# Mutating a minibinder against CcmA

Our target was CcmA from Leptospiraceae, an integral membrane protein involved in cell shape determination.

Target sequence, possibly a single domain: MAAKESRRRGEATVFASGSAFKGNLQFARPLKIQGKYEGEIKGTDALEIGPQAKIQAHIEATHVVVFGHVTGNVVATEKVELRQGATLIGNIRAPKLEIDDGVIFEGQCEMKQNAQLEKAS

Starting minibinder: GRFYFKIKDGDFSVFIVMEKEDDKLKVKIKIYDGDDPILILNGEADYEDLGDLFDFIIQDLDPKEYVKITSYFLKFLLENNNAEKDYEFEFEVN

Folding the sequences together gives this model.
Amino acid sequence: MAAKESRRRGEATVFASGSAFKGNLQFARPLKIQGKYEGEIKGTDALEIGPQAKIQAHIEATHVVVFGHVTGNVVATEKVELRQGATLIGNIRAPKLEIDDGVIFEGQCEMKQNAQLEKAS
Amino acid sequence: GRFYFKIKDGDFSVFIVMEKEDDKLKVKIKIYDGDDPILILNGEADYEDLGDLFDFIIQDLDPKEYVKITSYFLKFLLENNNAEKDYEFEFEVN
Repeated sequence: MAAKESRRRGEATVFASGSAFKGNLQFARPLKIQGKYEGEIKGTDALEIGPQAKIQAHIEATHVVVFGHVTGNVVATEKVELRQGATLIGNIRAPKLEIDDGVIFEGQCEMKQNAQLEKAS
Repeated sequence: GRFYFKIKDGDFSVFIVMEKEDDKLKVKIKIYDGDDPILILNGEADYEDLGDLFDFIIQDLDPKEYVKITSYFLKFLLENNNAEKDYEFEFEVN
């Protein structure tokens, strides 16, 4: 039995290379984007931005893994990974950030913990 | 007009509404696993990107459905605009 057949029955959809959208995207299952997207991407699961993707969006997810090009702010509740070949222009807010060698990251990173001490400032 | 189609494959459902508006398509897509919404897209796409948009929609479906859905989608794209007429299609996979 092939894993891709199981994926087709219940897995989150994947934007194919060459697609282009502008709008508001919400997702609740792992999502992979391979095309162009502009607007907002807000989900309650992991997001992978493929090597051919070009994203101009505010992104919210639990985990964000970037292989392609992102312009915009990224908020992750658990982790952001910038993998080899990635470009991110914008700010990151996440408890953990991993950046591979050779990544282009231009912006600021705020690494927050779930702590109540932020109210004291 | 509007172009509406629904694809159902067991518990997996895709609802798509497209409306021609000026030189763009307004698109709403909802994907369900049973009663659970797992993806909601409200947006727009240029006509020149419709092939790629359509590939995104059908990528998780049985290849047999590609031919049917593609032919209906091309018919929608190539017909002269009839803004007063809606098109509604439904596909069910066993």

The structures and binding effects were all computed rather than measured, so they may be mistaken.

## 1. Asp33Ala

We began with Asp33Ala in the binder's third strand, where the aspartate formed a salt bridge with target Arg29. The mutation was predicted to be neutral, and the starting sequence remained our working design. Alanine only grazed Arg29, so that bridge apparently contributed little in this setting.

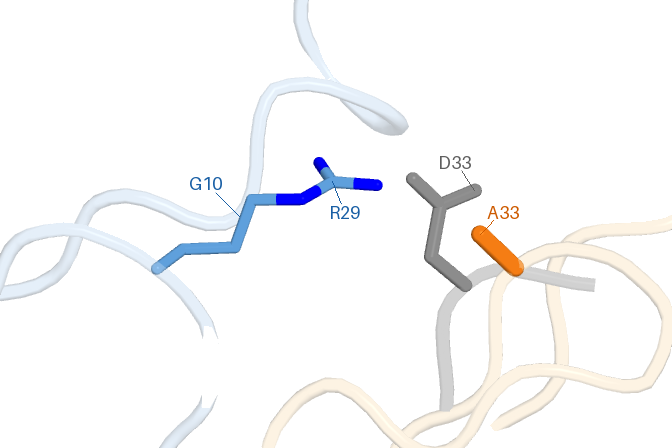
Asp33Ala beside target Gly10 and Arg29, with the old side chain in gray, the new one in orange and target residues in blue. In every panel, a dashed line is a polar contact in that particular model; only those that persist from model to model count as bonds in the text.

## 2. Ile57Ala

Ile57Ala shortened a residue in the binder's first helix that had no lasting contact with the target. Predicted binding was stronger, and this became the working design. Alanine made no steady contact either, but nearby binder Gln59 now rested against target Thr13. Perhaps the smaller side chain let the end of the helix settle differently.

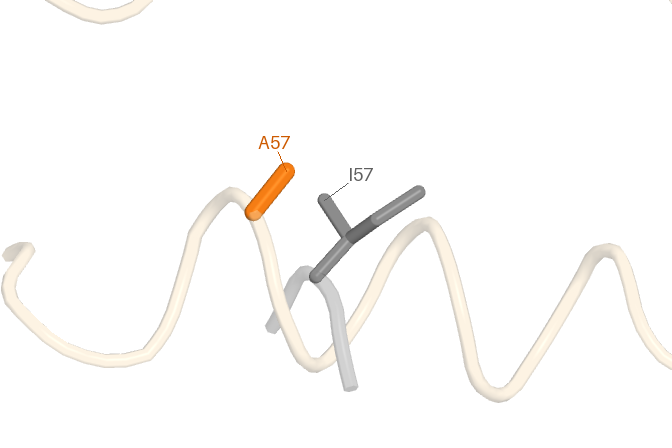
Ile57Ala, with no target residue close enough to be drawn.

## 3. Ile40Lys and Asp62Leu

Next came Ile40Lys, in the binder's fourth strand, and Asp62Leu, in a loop. Ile40 shared a backbone hydrogen bond with target Gln26, while Asp62 brushed target Lys4.

The pair was computed to be unfavorable and was dropped. Lys40 kept the backbone bond, Leu62 made no steady contact, and binder Gln59 lost its hold on target Thr13 and Val14. A disturbed loop could explain this, though we could not separate the two mutations.

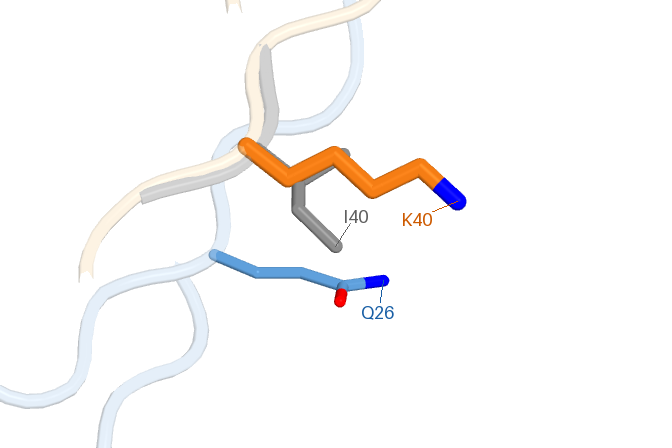
Ile40Lys beside target Gln26.

## 4. Leu41Val and Leu53Phe

Here two leucines changed, through Leu41Val in the fourth strand and Leu53Phe in the first helix. Leu41 lay against target Phe21, Leu25 and Tyr37, and Leu53 against target Phe15 and Phe21.

The variant ranked lower, so both leucines stayed. The binder shifted, with Val41 retaining only Leu25 and Phe53 only Phe21. Despite new contacts elsewhere, binder Phe56 left target Thr13 and Val14. Both replacements were hydrophobic, so the problem was probably shape.

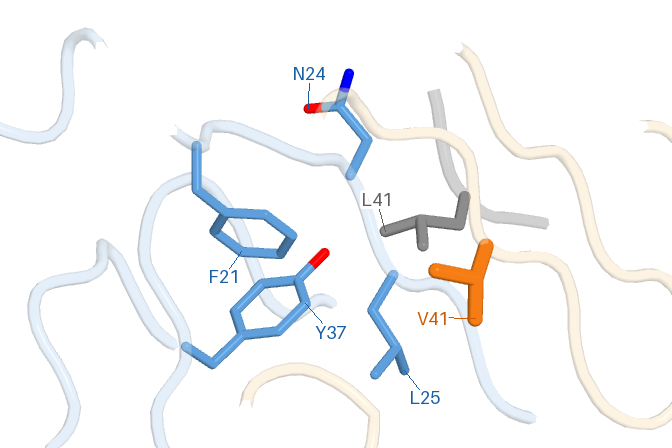
Leu41Val among target Phe21, Asn24, Leu25 and Tyr37.

## 5. Leu53Tyr

What about Leu53Tyr alone, at that helix position against target Phe15 and Phe21? It was expected to reduce affinity, and we kept leucine. The binder moved again, tyrosine merely skimmed target Phe15, Ala16 and Ser19, and binder Phe56 lost target Val14 and Phe15. A large ring with a polar tip seemed to fit poorly where leucine had nestled.

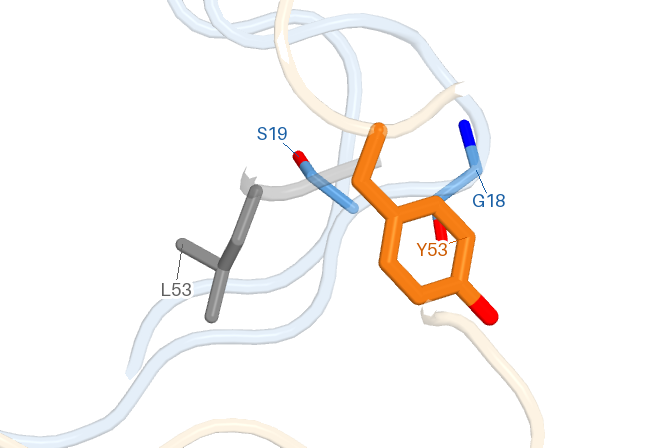
Leu53Tyr near target Gly18 and Ser19, with the old binder laid onto the new pose.

## 6. Ile40Thr and Asn42Ile

Ile40Thr and Asn42Ile both fell in the fourth strand, at residues whose backbones bonded to target Gln26 and Asn24, respectively. Together they were predicted to be neutral, leaving the working design unchanged. Both hydrogen bonds survived. Strands pair through their main chains, which likely explains why these side chains could be exchanged.

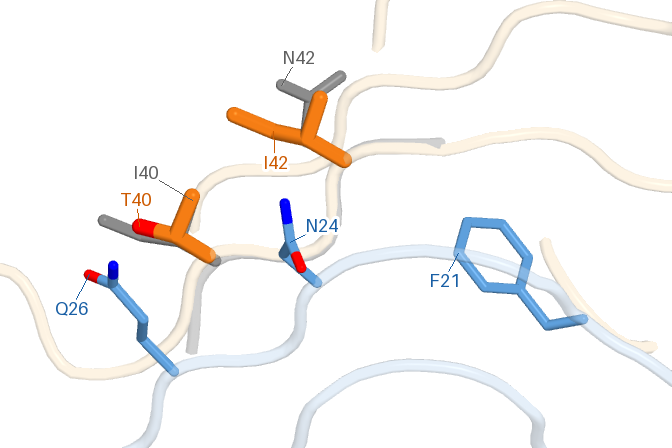
Asn42Ile and Ile40Thr with target Phe21, Asn24 and Gln26.

## 7. Ile40Lys and Asp60Lys

This trial combined Ile40Lys with Asp60Lys, in the loop after the first helix. Ile40 had its backbone bond to target Gln26, and Asp60 was hydrogen-bonded to target Thr13.

The combination was predicted to be beneficial, and both lysines entered the working design. Lys40 preserved the strand pairing. Lys60 formed hydrogen bonds with target Arg8 and the backbone of Glu11, and binder Asp33 gained a salt bridge to target Arg9. Lysine's long reach and its ability to donate hydrogen bonds may have helped secure this stretch, although Asp60Lys was never tested alone.

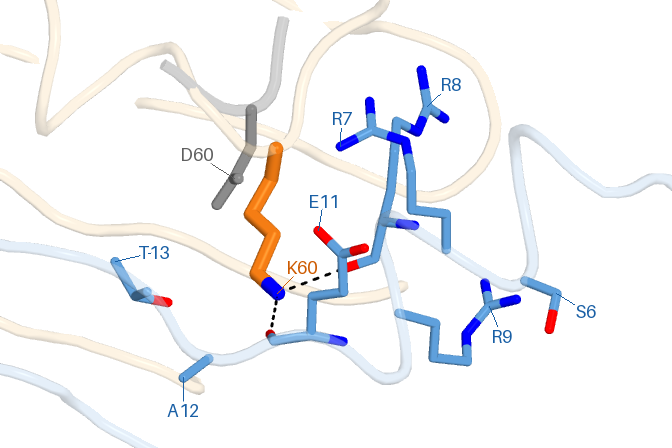
Asp60Lys beside the target stretch from Ser6 to Thr13, including Arg8 and Glu11.

## 8. Ile7Val and Asp52Tyr

Ile7Val trimmed a first-strand residue with no steady target contact, while Asp52Tyr replaced a helix residue lying against target Ser19. These mutations were expected to enhance affinity, and both were carried forward.

Val7 still made no steady contact, whereas Tyr52 covered target Gly18 as well as Ser19. A flat ring can lie well over such small residues, but an indirect contribution from valine remained possible.

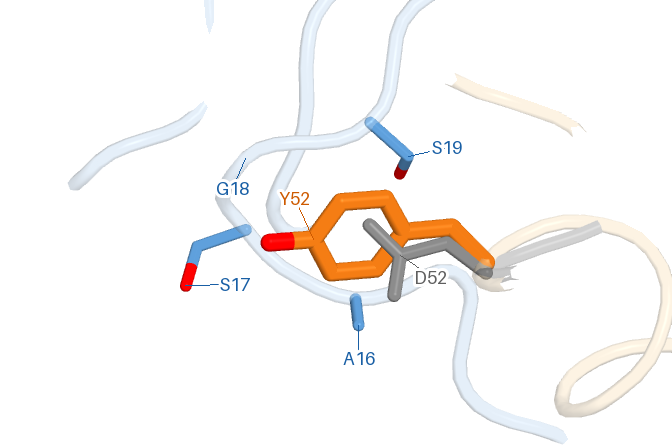
Asp52Tyr near target Ala16, Ser17, Gly18 and Ser19.

## 9. Phe12Ile and Asp33His

We then came to Phe12Ile, in the second strand, and Asp33His. Phe12 leaned on target Arg9, and Asp33 by now formed salt bridges with both Arg9 and Arg29.

Predicted binding was much weaker, and neither mutation was kept. Ile12 hardly reached Arg9, His33 hardly reached Arg29, and binder Lys60 lost its backbone bond to target Arg8. Arginine pairs well with aromatic faces and carboxylates, and Arg9 had probably been deprived of both. The earlier tolerance of alanine at position 33 dated from before the Arg9 bridge appeared.

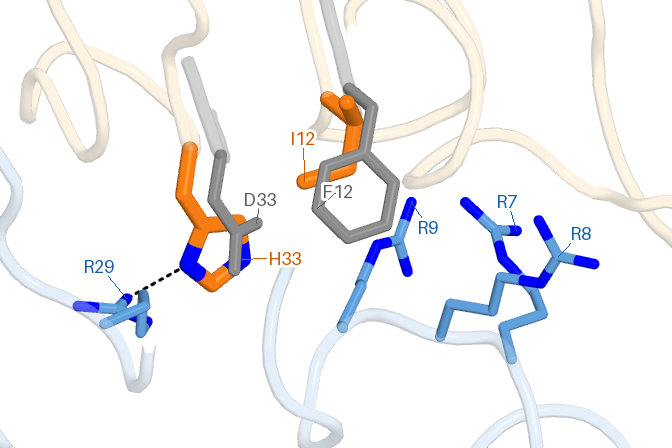
Asp33His and Phe12Ile with target Arg7, Arg8, Arg9 and Arg29.

## 10. Gly43Leu

Gly43Leu added a side chain just past the fourth strand, where glycine lightly touched target Phe21, Lys22 and Gly23. It was computed to be unfavorable, so glycine stayed. Leu43 did reach Phe21, but binder Val27 and Leu41 both lost that ring. The added bulk seemed to displace existing packing.

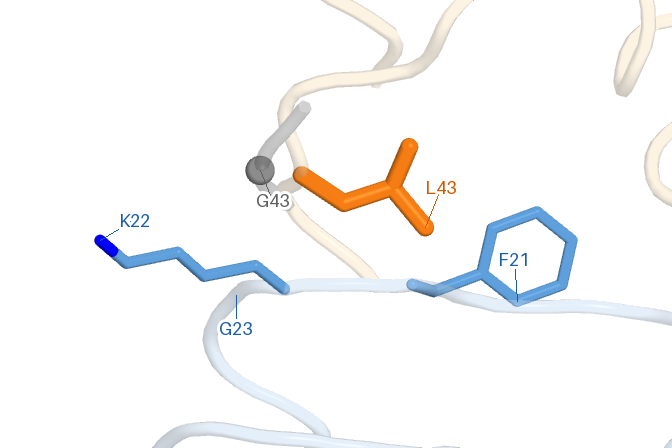
Gly43Leu beside target Phe21, Lys22 and Gly23.

## 11. Leu39Ile and Asp49Pro

Leu39Ile altered a fourth-strand residue resting on target Leu25. With it came Asp49Pro, at a first-helix residue that skimmed target Gly18, Ser19 and Ala20.

This variant ranked far lower and was set aside. Ile39 added contacts with target Phe27 and Leu31, but binder Phe56 lost target Val14 and Leu31, and Pro49 only brushed Gly18. Isoleucine may have crowded Phe56, or proline may have distorted the helix.

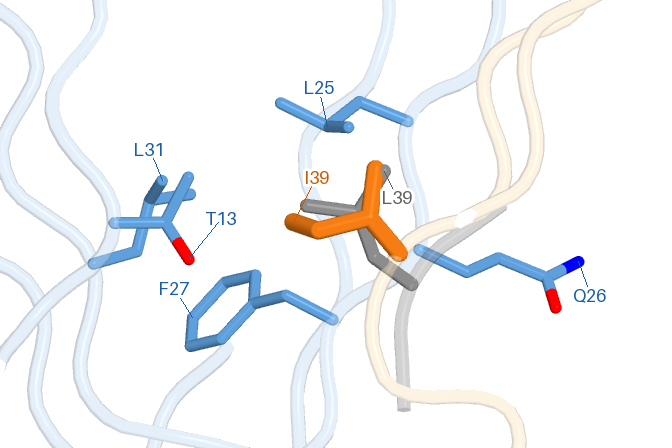
Leu39Ile among target Thr13, Leu25, Gln26, Phe27 and Leu31.

## 12. Glu44Lys and Ala45His

Two loop neighbors changed in Glu44Lys and Ala45His. Glu44 shared a backbone hydrogen bond with target Lys22, and Ala45 sat against target Phe21.

The pair was predicted to be strongly deleterious and went no further. Lys44 lost the backbone bond. His45 touched Phe21 and Lys22, while binder Val27 lost Phe21. Crowding by histidine, or repulsion between the two lysines, might have loosened this end of the strand pairing.

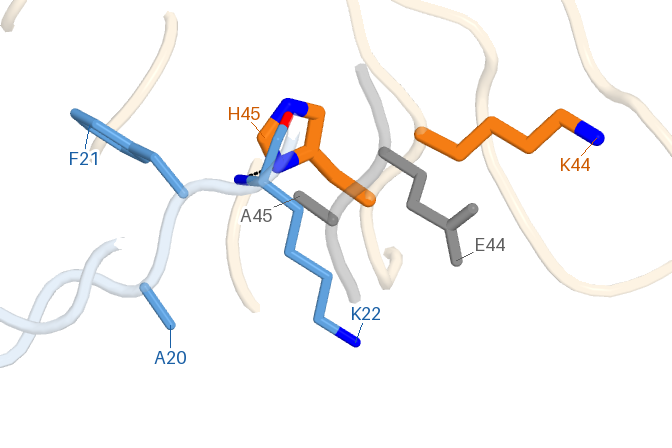
Ala45His and Glu44Lys with target Ala20, Phe21 and Lys22.

## 13. Ile29Val

Ile29Val removed a single carbon from a third-strand residue with no lasting target contact. Predicted binding was weaker, and the working design kept isoleucine. Valine made no steady contact either, so the contacts offered no explanation; looser packing within the binder was one possibility.

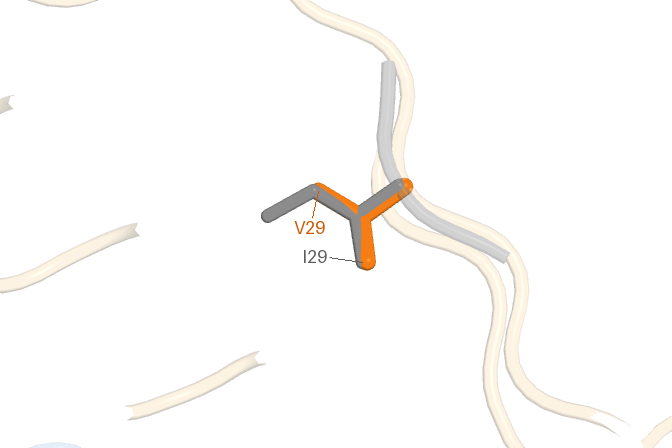
Ile29Val, with no target residue near enough to show.

## 14. Phe12Trp and Gln59Arg

Phe12Trp enlarged the ring beside target Arg9. Gln59Arg replaced a loop residue that lay against target Val14 and hydrogen-bonded to its backbone.

Together they were expected to reduce affinity sharply, and both were discarded. Neither new residue held a steady target contact, and binder Asp11 and Asp33 lost their salt bridges to Arg9. An aromatic ring alone was apparently not enough at position 12, although arginine at 59 could also have been responsible.

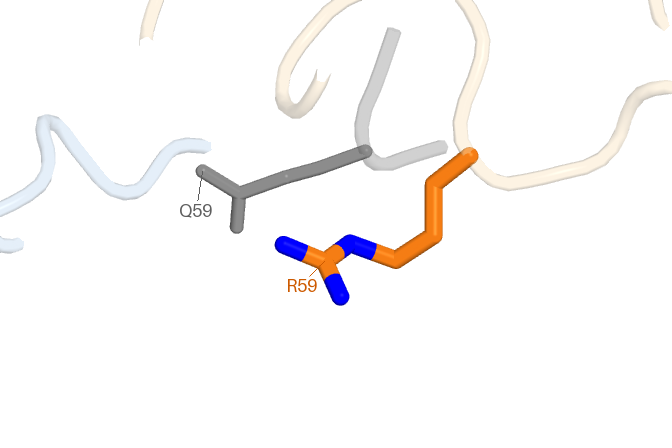
Gln59Arg, with the old binder laid onto the new pose and no target residue close enough to be drawn.

## 15. Ile38Arg and Glu44Trp

Ile38Arg and Glu44Trp sat at opposite ends of the strand pairing. Ile38 bonded to target Ala28 through the backbone and leaned on Arg29, while Glu44 had its backbone bond to target Lys22.

The variant ranked much lower and was not adopted. Both backbone bonds persisted, and Arg38 even added hydrogen bonds to target Arg9, Glu11 and Thr13. However, it placed a positive charge near Arg29, against which binder Asp33 no longer packed. That repulsion may have mattered, as may losing an acid near Lys22.

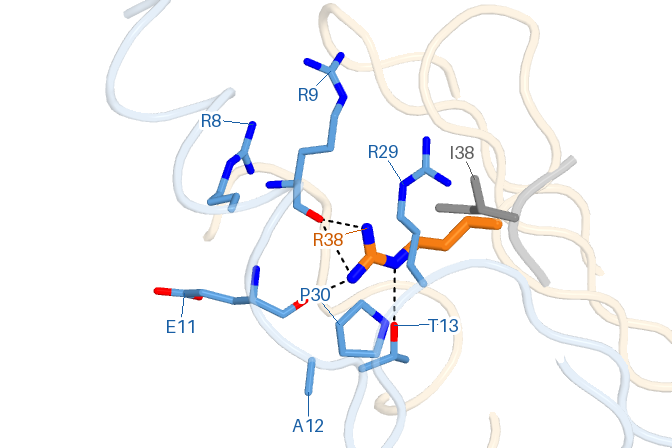
Ile38Arg with target Arg8, Arg9, Glu11, Ala12, Thr13, Arg29 and Pro30.

## 16. Asp49Asn and Leu53Gln

Back in the first helix, Asp49Asn changed the residue skimming target Gly18 to Ala20, and Leu53Gln changed the leucine against target Phe21.

The pair was computed to be highly unfavorable, so the working design stood. The binder shifted, neither amide made steady target contact, and binder Asp11, Phe12 and Asp33 lost contacts with target Arg9. Polar glutamine probably suited the aromatic patch poorly, though asparagine's share was unresolved.

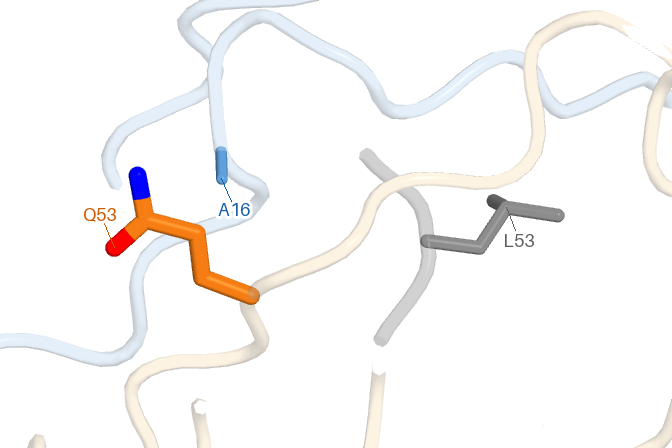
Leu53Gln near target Ala16, with the old binder laid onto the new pose.

## 17. Ile38Glu and Leu41Val

Ile38Glu put an acid at the position touching target Ala28 and Arg29. Leu41Val again shortened the residue against target Phe21, Leu25 and Tyr37.

Predicted binding was far weaker, and we retained the old residues. Glu38 kept isoleucine's contacts but gained no salt bridge. Val41 again reached only Leu25, the binder moved, and contacts with target Arg9 fell away. The repeated pattern suggested that valine was too short, although it was never tested alone.

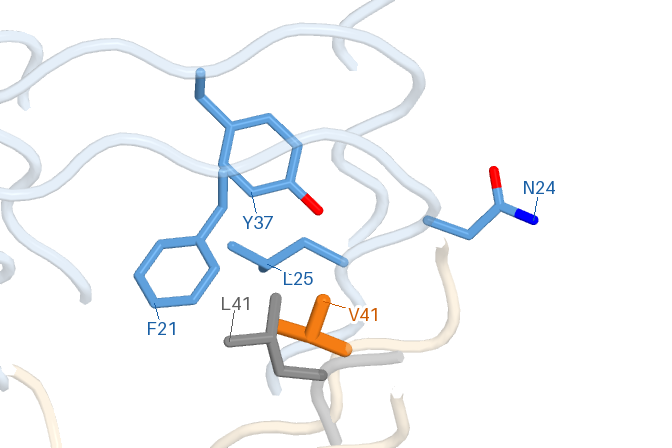
Leu41Val with target Phe21, Asn24, Leu25 and Tyr37.

## 18. Leu39Arg and Gly43Asp

Leu39Arg and Gly43Asp introduced charges where leucine rested on target Leu25 and glycine grazed target Phe21, Lys22 and Gly23.

They were predicted to be severely deleterious and were not kept. The binder could not be placed reliably, so there were no new contacts to interpret. Burying charge against hydrophobic residues is costly, which was a plausible cause at either position.

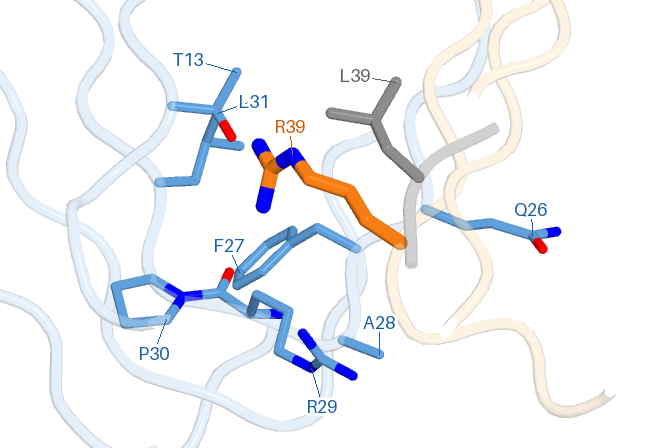
Leu39Arg with target Thr13 and Gln26 through Leu31, the variant laid onto the earlier design's pose.

## 19. What the predictions favored

The best design came from trial 8 and carried Ile7Val, Ile40Lys, Asp52Tyr, Ile57Ala and Asp60Lys. It ranked far higher than the start, with a confidently predicted interface.

Its sequence: GRFYFKVKDGDFSVFIVMEKEDDKLKVKIKIYDGDDPILKLNGEADYEDLGYLFDFAIQKLDPKEYVKITSYFLKFLLENNNAEKDYEFEFEVN

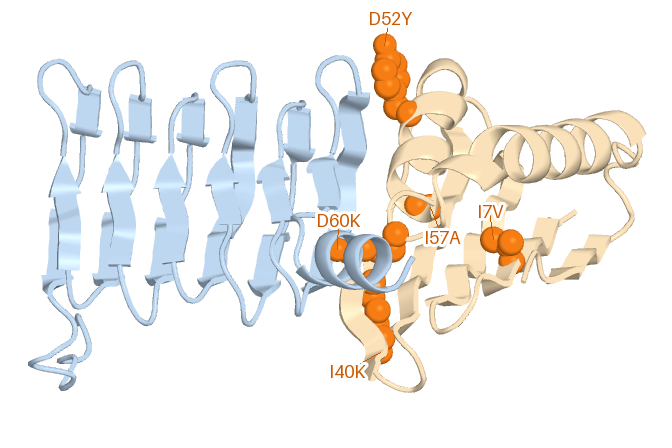
The final complex, with the target in pale blue, the binder in pale orange and side chains that differ from the start as orange spheres.

So what did this target want? First, the predictions favored strand pairing, with the backbones of binder residues 38, 40, 42 and 44 bonded to target Ala28, Gln26, Asn24 and Lys22. Side chains at 40 and 42 seemed adaptable, while variants replacing Ile38 or Glu44 ranked lower.

Second, they favored closely fitted hydrophobic side chains. Binder Leu39 and Leu41 met target Leu25; binder Val27, Leu41, Ala45 and Leu53 surrounded target Phe21; and binder Phe56 covered target Thr13 to Phe15 and Leu31. Glycine at 43 appeared to leave the necessary room, and Tyr52 lay over target Gly18 and Ser19.

Third, they favored acids at binder positions 11 and 33 and phenylalanine at 12 around target Arg9, with Gln59 and Lys60 hydrogen-bonding to the nearby target backbone. Away from the contacts, alanine was preferred to isoleucine at 57, and isoleucine to valine at 29.

The predictions argued against extra bulk at 43 or 53. More tentatively, since those mutations came in pairs, they also argued against shortening Leu41, putting polar or charged groups on the hydrophobic patch, and placing positive charge beside target Arg29 or Lys22. New contacts often failed to make up for the ones they displaced.